Side-chain substitutions in a minibinder for a Bacillaceae PilZ domain protein

The target, a PilZ domain-containing protein from Bacillaceae, had this sequence: MLYKRNEYFRYTFEEPFKATFRLIKDASETSPEEISKKGNCKMIDISPKGVKMYSELFIAIDKLNHVELQFQLDETPMQIIGEFIWSRRQKEGFEYGVRLMGDEVSESLIISELKSRRKKELELKK

The starting design, a helical minibinder of 85 residues, had this one: SEELDKLLEKLGANLAKISKFLSEEVVEELALHILFSDDIEKFKKVLERAAKKVAKSNTPEEIKQEIFSIIIKDYNLFKFIVENQ

Structure prediction before any mutation:
Amino acid sequence: MLYKRNEYFRYTFEEPFKATFRLIKDASETSPEEISKKGNCKMIDISPKGVKMYSELFIAIDKLNHVELQFQLDETPMQIIGEFIWSRRQKEGFEYGVRLMGDEVSESLIISELKSRRKKELELKK
Amino acid sequence: SEELDKLLEKLGANLAKISKFLSEEVVEELALHILFSDDIEKFKKVLERAAKKVAKSNTPEEIKQEIFSIIIKDYNLFKFIVENQ
């Protein structure tokens, strides 16, 4: 089976979509796991496997590579752990590529919420 | 807490504006404090170190004054956030 052809496409938001994140600092021998304050970001695109997001906050992704993303595409709020894959400086902030580490349930939920959102977006344009 | 979320966002925006005039080490340290720390005095010391480095740099004087203004605003914002959360 050609997995890419049967997966949902990367959905690009017409306007950058508001979300929040918390960084996860891994536990060490001398320190417990730490969860950051809530940061604001905007999702540029999303698929069941990944998110491109924008934030004005600098994140040293080589030192803090895990993140919890919180967003609501349609009716159901979601909280998904992800892993930073890349970062890129922009004019007024930073873009980050995040691999979502959800299970099949969360992937299916992303798909169904995107379909519902897209349907509502098309109806509003009538 | 929506009010504090907006202030935290403004802290990040201010840092981004001046980040190209600061060392990577300082930018990383400030970003970590903003998200993980409530230590006002330690944050102040990092900002003071940043200001001293900018003062000694070849950055044009008018840009230095803008950076110092932003540093002061960020100190006050961080202090306010910590004291009101």

The site spanned several strands and loops of the target, with hydrophobic residues such as Leu23, Phe58 and Leu64 alongside charged ones such as Lys37, Glu56 and Arg89. The binder met it mainly through its first two helices and the loop after them. Nothing was tested at the bench, so all the structures and outcomes here are a model's predictions. Substitutions always refer to the binder, and each variant was compared with the parent sequence, meaning the best design up to that point.

The first variant combined E9Y, V27E and D38E, and it ranked far lower, with no reliable binding pose. In the parent, Glu9 lay near the target's like-charged Glu56, Val27 rested on its Phe58, and Asp38 formed a salt bridge with its Lys37. Putting a charge against the aromatic ring may have been costly, but the three effects could not be separated.

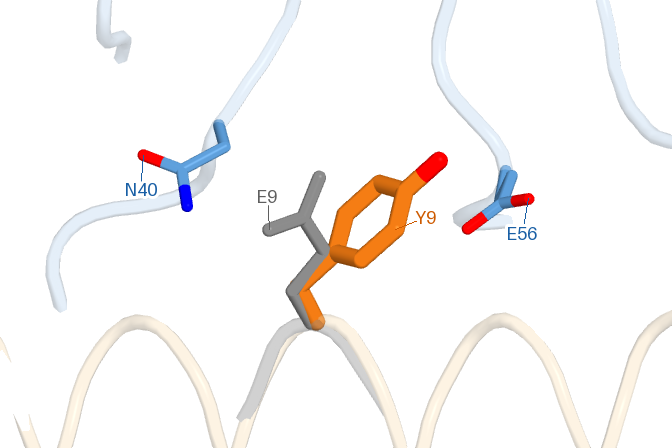
E9Y near target Asn40 and Glu56, overlaid on the earlier pose, with the old side chain gray, the new one orange and target residues blue. Each close-up shows one of several predicted models, with close polar atoms joined by dashes; the text goes by what most predictions agree on, which may be fewer bonds.

F78Y, in helix 4, ranked higher and became the parent. Phe78 had only grazed the target's Lys37, and the tyrosine made no lasting contact. Elsewhere, binder Ile34 and Leu35 gained packing on target Leu57 and Phe21, while Ala31, Leu32 and Phe36 each gave some up. The added hydroxyl presumably acted indirectly, perhaps by shifting how helix 2 sat.

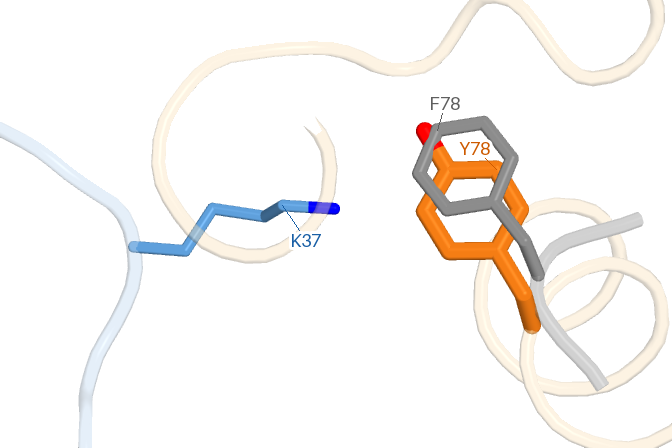
F78Y beside target Lys37.

Next came L8V, E9G and F68Y, which together ranked higher and were all carried forward. In helix 1, Leu8 had brushed the target's Lys38 and Asn40, whereas valine brushed Leu57. Glu9 had packed on Asn40, and glycine just reached Glu56. Position 68 stayed off the interface. Binder Ala31 regained target Phe58, though Ile34 and Leu35 lost contacts. Removing an acid near Glu56 may have helped, but no substitution was tested alone.

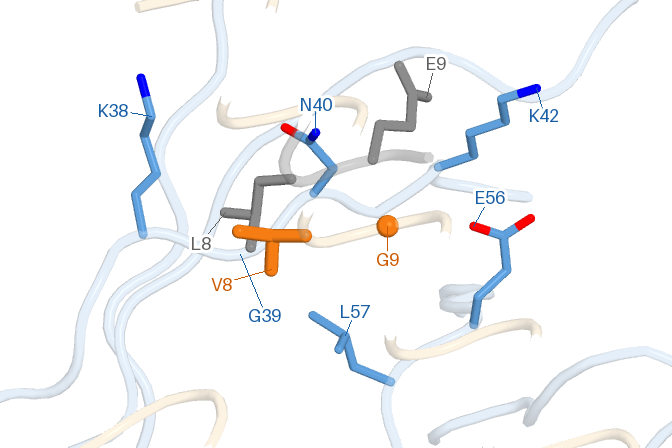
L8V and E9G with target Lys38, Gly39, Asn40, Lys42, Glu56 and Leu57.

With A31L, in helix 2, the design ranked far lower. Alanine had fitted against the target's Phe58, while leucine lay on Leu57 and Ile59 instead. Binder Glu28 also lost Phe58, and Ser19 lost its hydrogen bond to target Arg89. The larger side chain seems to have pushed the binder out of position.

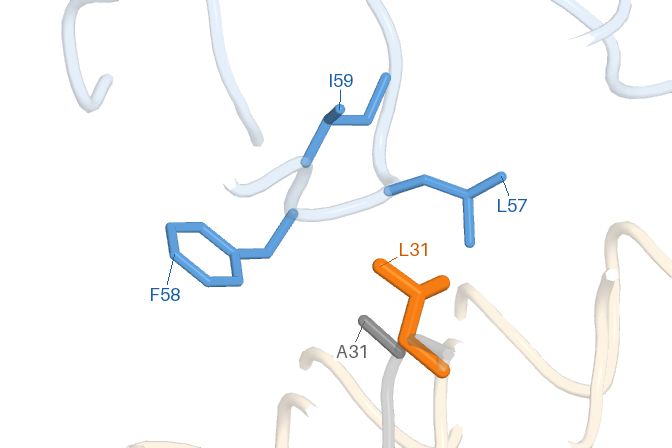
A31L with target Leu57, Phe58 and Ile59.

A variant carrying A31M, I34V and V82I also ranked far lower. Methionine kept alanine's contact with target Phe58 and added Leu57. Ile34 had lightly touched target Lys37 and Leu57, and Val34 hydrogen-bonded to Lys37 through its backbone. Position 82 skimmed Lys37 before and after. These contacts did not explain the drop, although bulk at position 31 was again a suspect.

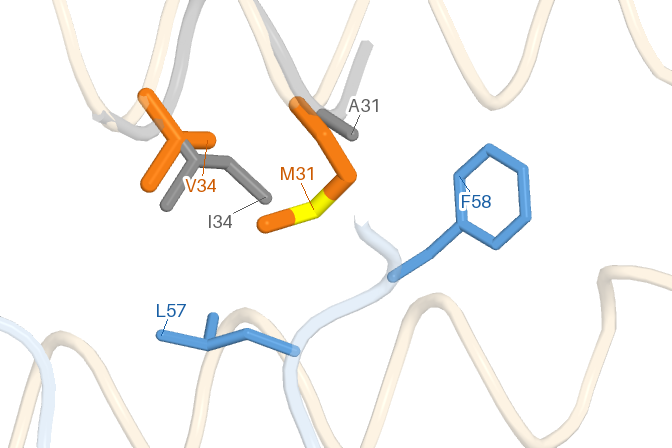
A31M and I34V with target Leu57 and Phe58.

A16H, in helix 1, ranked higher and gave the next parent. Alanine had scarcely reached the target's Glu56, Arg89, Glu92 and Phe94. Histidine packed along Arg89, Lys91, Glu92, Gly93 and Phe94 and hydrogen-bonded to the backbone of Gln90, Lys91 and Gly93, while its own backbone bonded to Arg89. Binder Leu35 also recovered target Phe21. A compact ring that can donate and accept hydrogen bonds appeared well matched to this loop's exposed backbone.

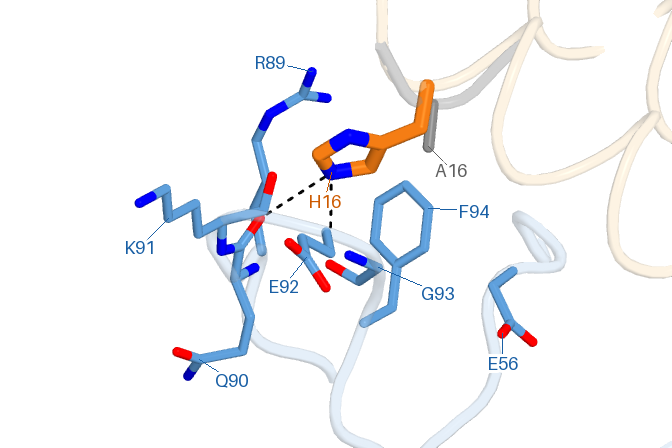
A16H with target Glu56, Arg89, Gln90, Lys91, Glu92, Gly93 and Phe94.

The combination of A31L, N58K and I67T ranked far lower, and the model could not dock it with confidence. Of the three original residues, only Ala31 had been steadily on the target, at Phe58. Leucine there had already been costly on its own, but the other substitutions could have contributed.

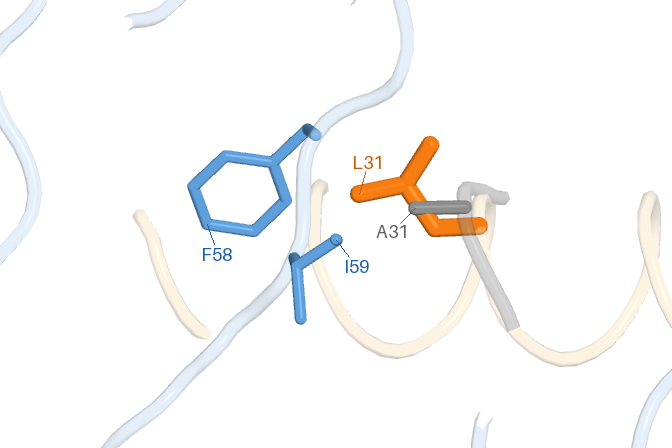
A31L near target Phe58 and Ile59, overlaid on the earlier pose.

T59M left the ranking about level, and the parent was kept. Neither side chain at this binder loop position made sustained contact with the target, so methionine's extra hydrophobic surface apparently had nothing there to cover.

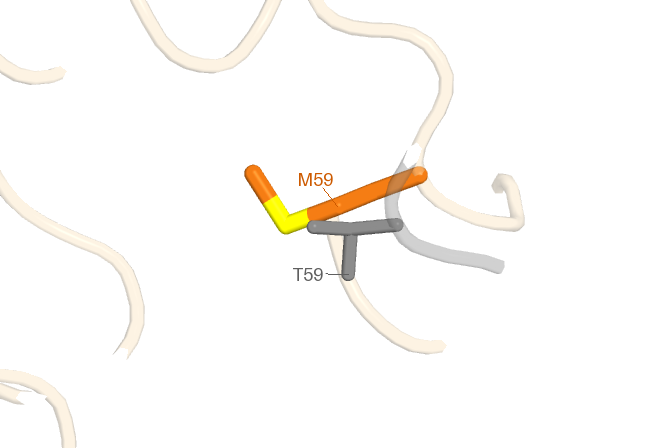
T59M, with no target residue close enough to draw.

N58K alone, next door in the same loop, ranked far lower. Binder Asn58 had no regular partner on the target, yet the variant had no dependable pose. The interface offered no explanation. Asparagine often shapes turns, so an effect on the binder's own fold was one possibility.

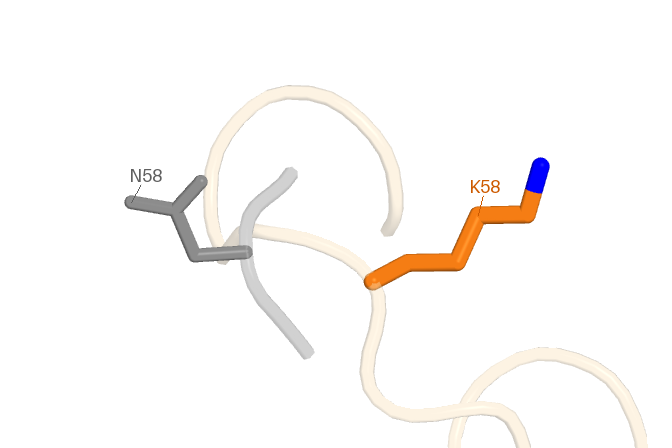
N58K overlaid on the earlier pose, with no target residue in drawing range.

Taken together, L22F, V27G and A31L ranked far lower. Loop position 22 was clear of the target in both forms. Val27 and Ala31 had both leaned on target Phe58, but glycine lost touch and leucine only grazed it and Leu57. Binder His16 moved onto Phe58, giving up its packing on Arg89 and its bond to Gln90. Changing both helix 2 residues probably unseated the binder.

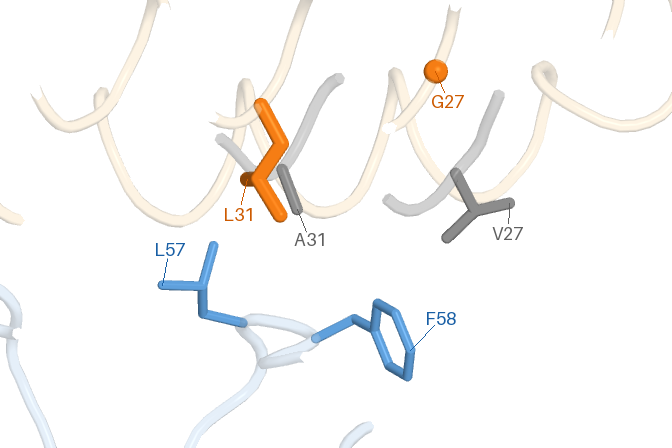
A31L and V27G with target Leu57 and Phe58.

A31L by itself, now in the parent containing His16, again ranked far lower. Where alanine had sat against target Phe58, leucine left no trustworthy pose. The added contacts in helix 1 evidently could not offset what looked like crowding.

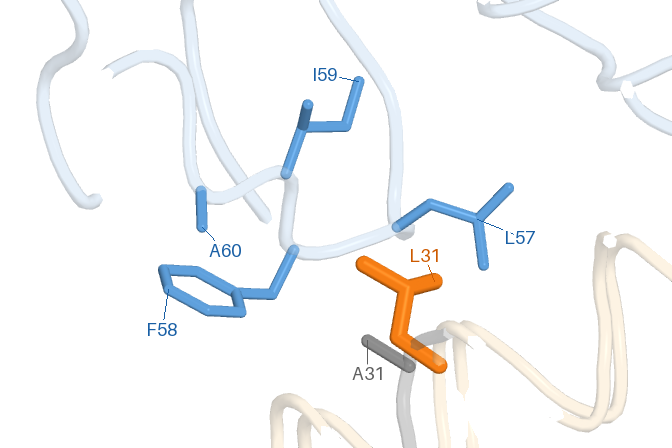
A31L with target Leu57, Phe58, Ile59 and Ala60.

The charge reversal E25K ranked about the same as the parent and was not adopted. Although position 25 belonged to helix 2, neither residue engaged the target consistently, which probably explained the tolerance.

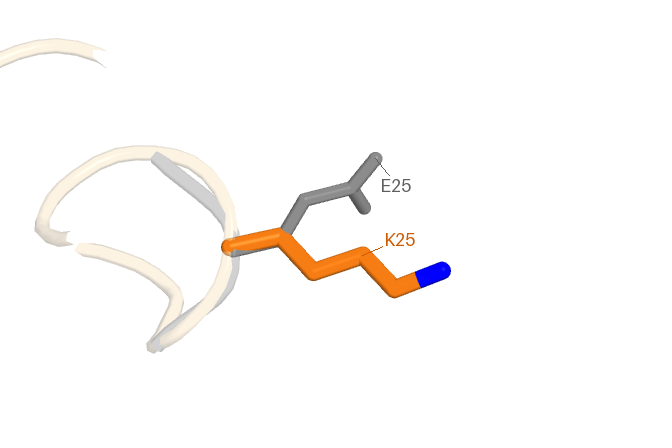
E25K, with no target residue near enough to show.

For V27G alone, the ranking was far lower. Valine had covered part of target Phe58, and with glycine no convincing pose emerged. Glycine removes hydrophobic surface and also tends to loosen a helix, and either could have mattered.

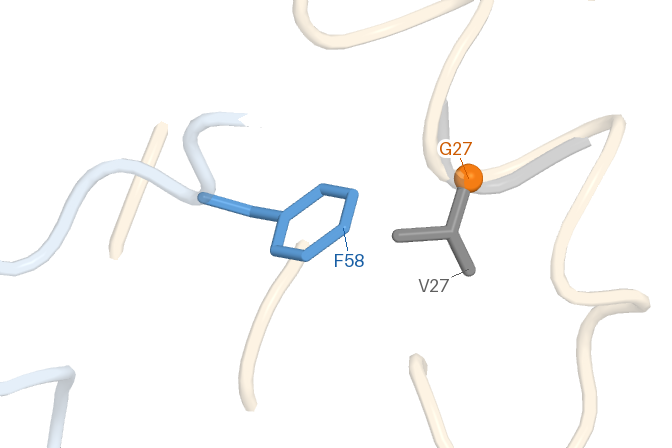
V27G beside target Phe58.

H16Y, S19D and S37D together ranked far lower, leaving the pose uncertain. In the parent, His16 gripped the target loop around Lys91, Ser19 hydrogen-bonded to target Arg89, and the backbone of Ser37 bonded to target Lys37. Aspartates near those basic residues might seem attractive, but their effects were entangled with the tyrosine's.

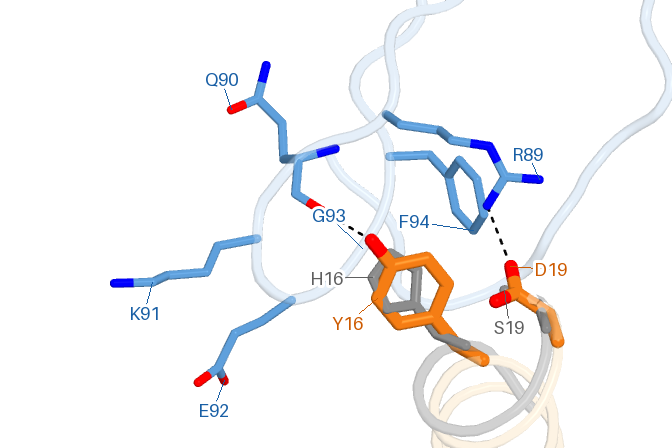
H16Y and S19D with target Arg89, Gln90, Lys91, Glu92, Gly93 and Phe94.

On its own, H16Y ranked lower, though less severely. Tyrosine packed on the same target residues as histidine and kept the bonds to Gln90 and Lys91, but those to Gly93 and Arg89 disappeared. Binder Leu35 also lost its packing on target Phe21, Lys37 and Leu57. The longer side chain probably fitted less closely and shifted the binder.

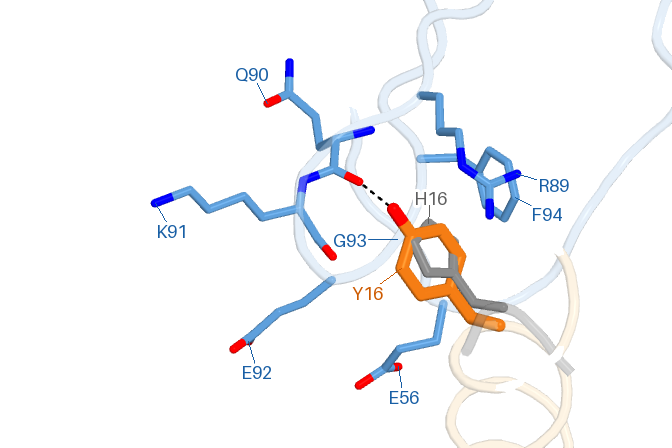
H16Y with target Glu56, Arg89, Gln90, Lys91, Glu92, Gly93 and Phe94.

F36W, at the end of helix 2, ranked far lower. Phenylalanine had packed on the target's Leu23, Lys25, Glu34, Ser36 and Leu64. Tryptophan kept most of these but exchanged Leu64 for Ile35, suggesting that the wider ring could not settle into the same hydrophobic space.

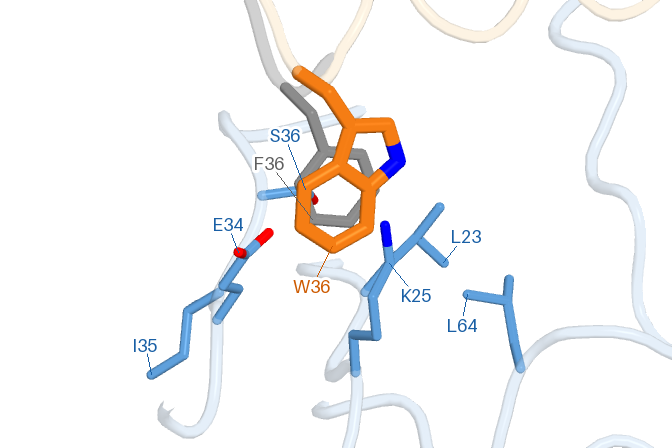
F36W with target Leu23, Lys25, Glu34, Ile35, Ser36 and Leu64.

The best design overall carried L8V, E9G, A16H, F68Y and F78Y. It ranked far higher than the starting design and had a confidently predicted interface.

Its sequence was: SEELDKLVGKLGANLHKISKFLSEEVVEELALHILFSDDIEKFKKVLERAAKKVAKSNTPEEIKQEIYSIIIKDYNLYKFIVENQ

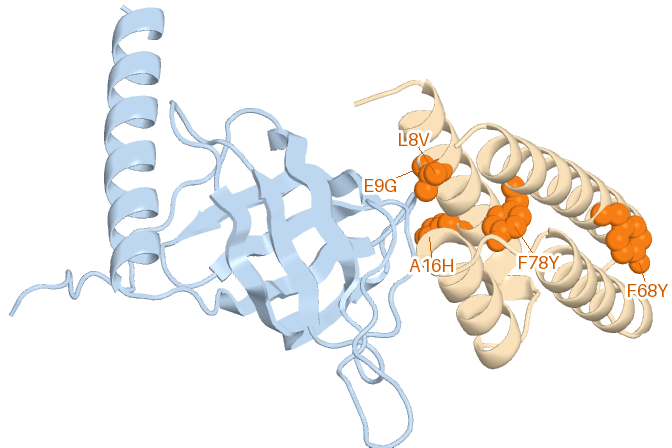
The final complex, with the target pale blue, the binder pale orange and the side chains changed from the start as orange spheres.

For this target, the predictions favored histidine at binder position 16, over alanine or tyrosine, to pack and hydrogen-bond along the stretch from Arg89 to Phe94. Against target Phe58 they favored a hydrophobic valine at 27 and a small alanine at 31. Binder Leu35 and Phe36 covered the hydrophobic surface around target Phe21, Leu23, Leu57 and Leu64. Around these, binder Asp5, Glu28 and Asp38 paired with target Lys38, Lys63 and Lys37, and binder Ser19 bonded to Arg89, although none of these polar residues was varied alone. Away from direct contact, tyrosine was preferred at 78. The changes to avoid, by these predictions, were extra bulk at 31 or 36, glycine at 27 and lysine at 58.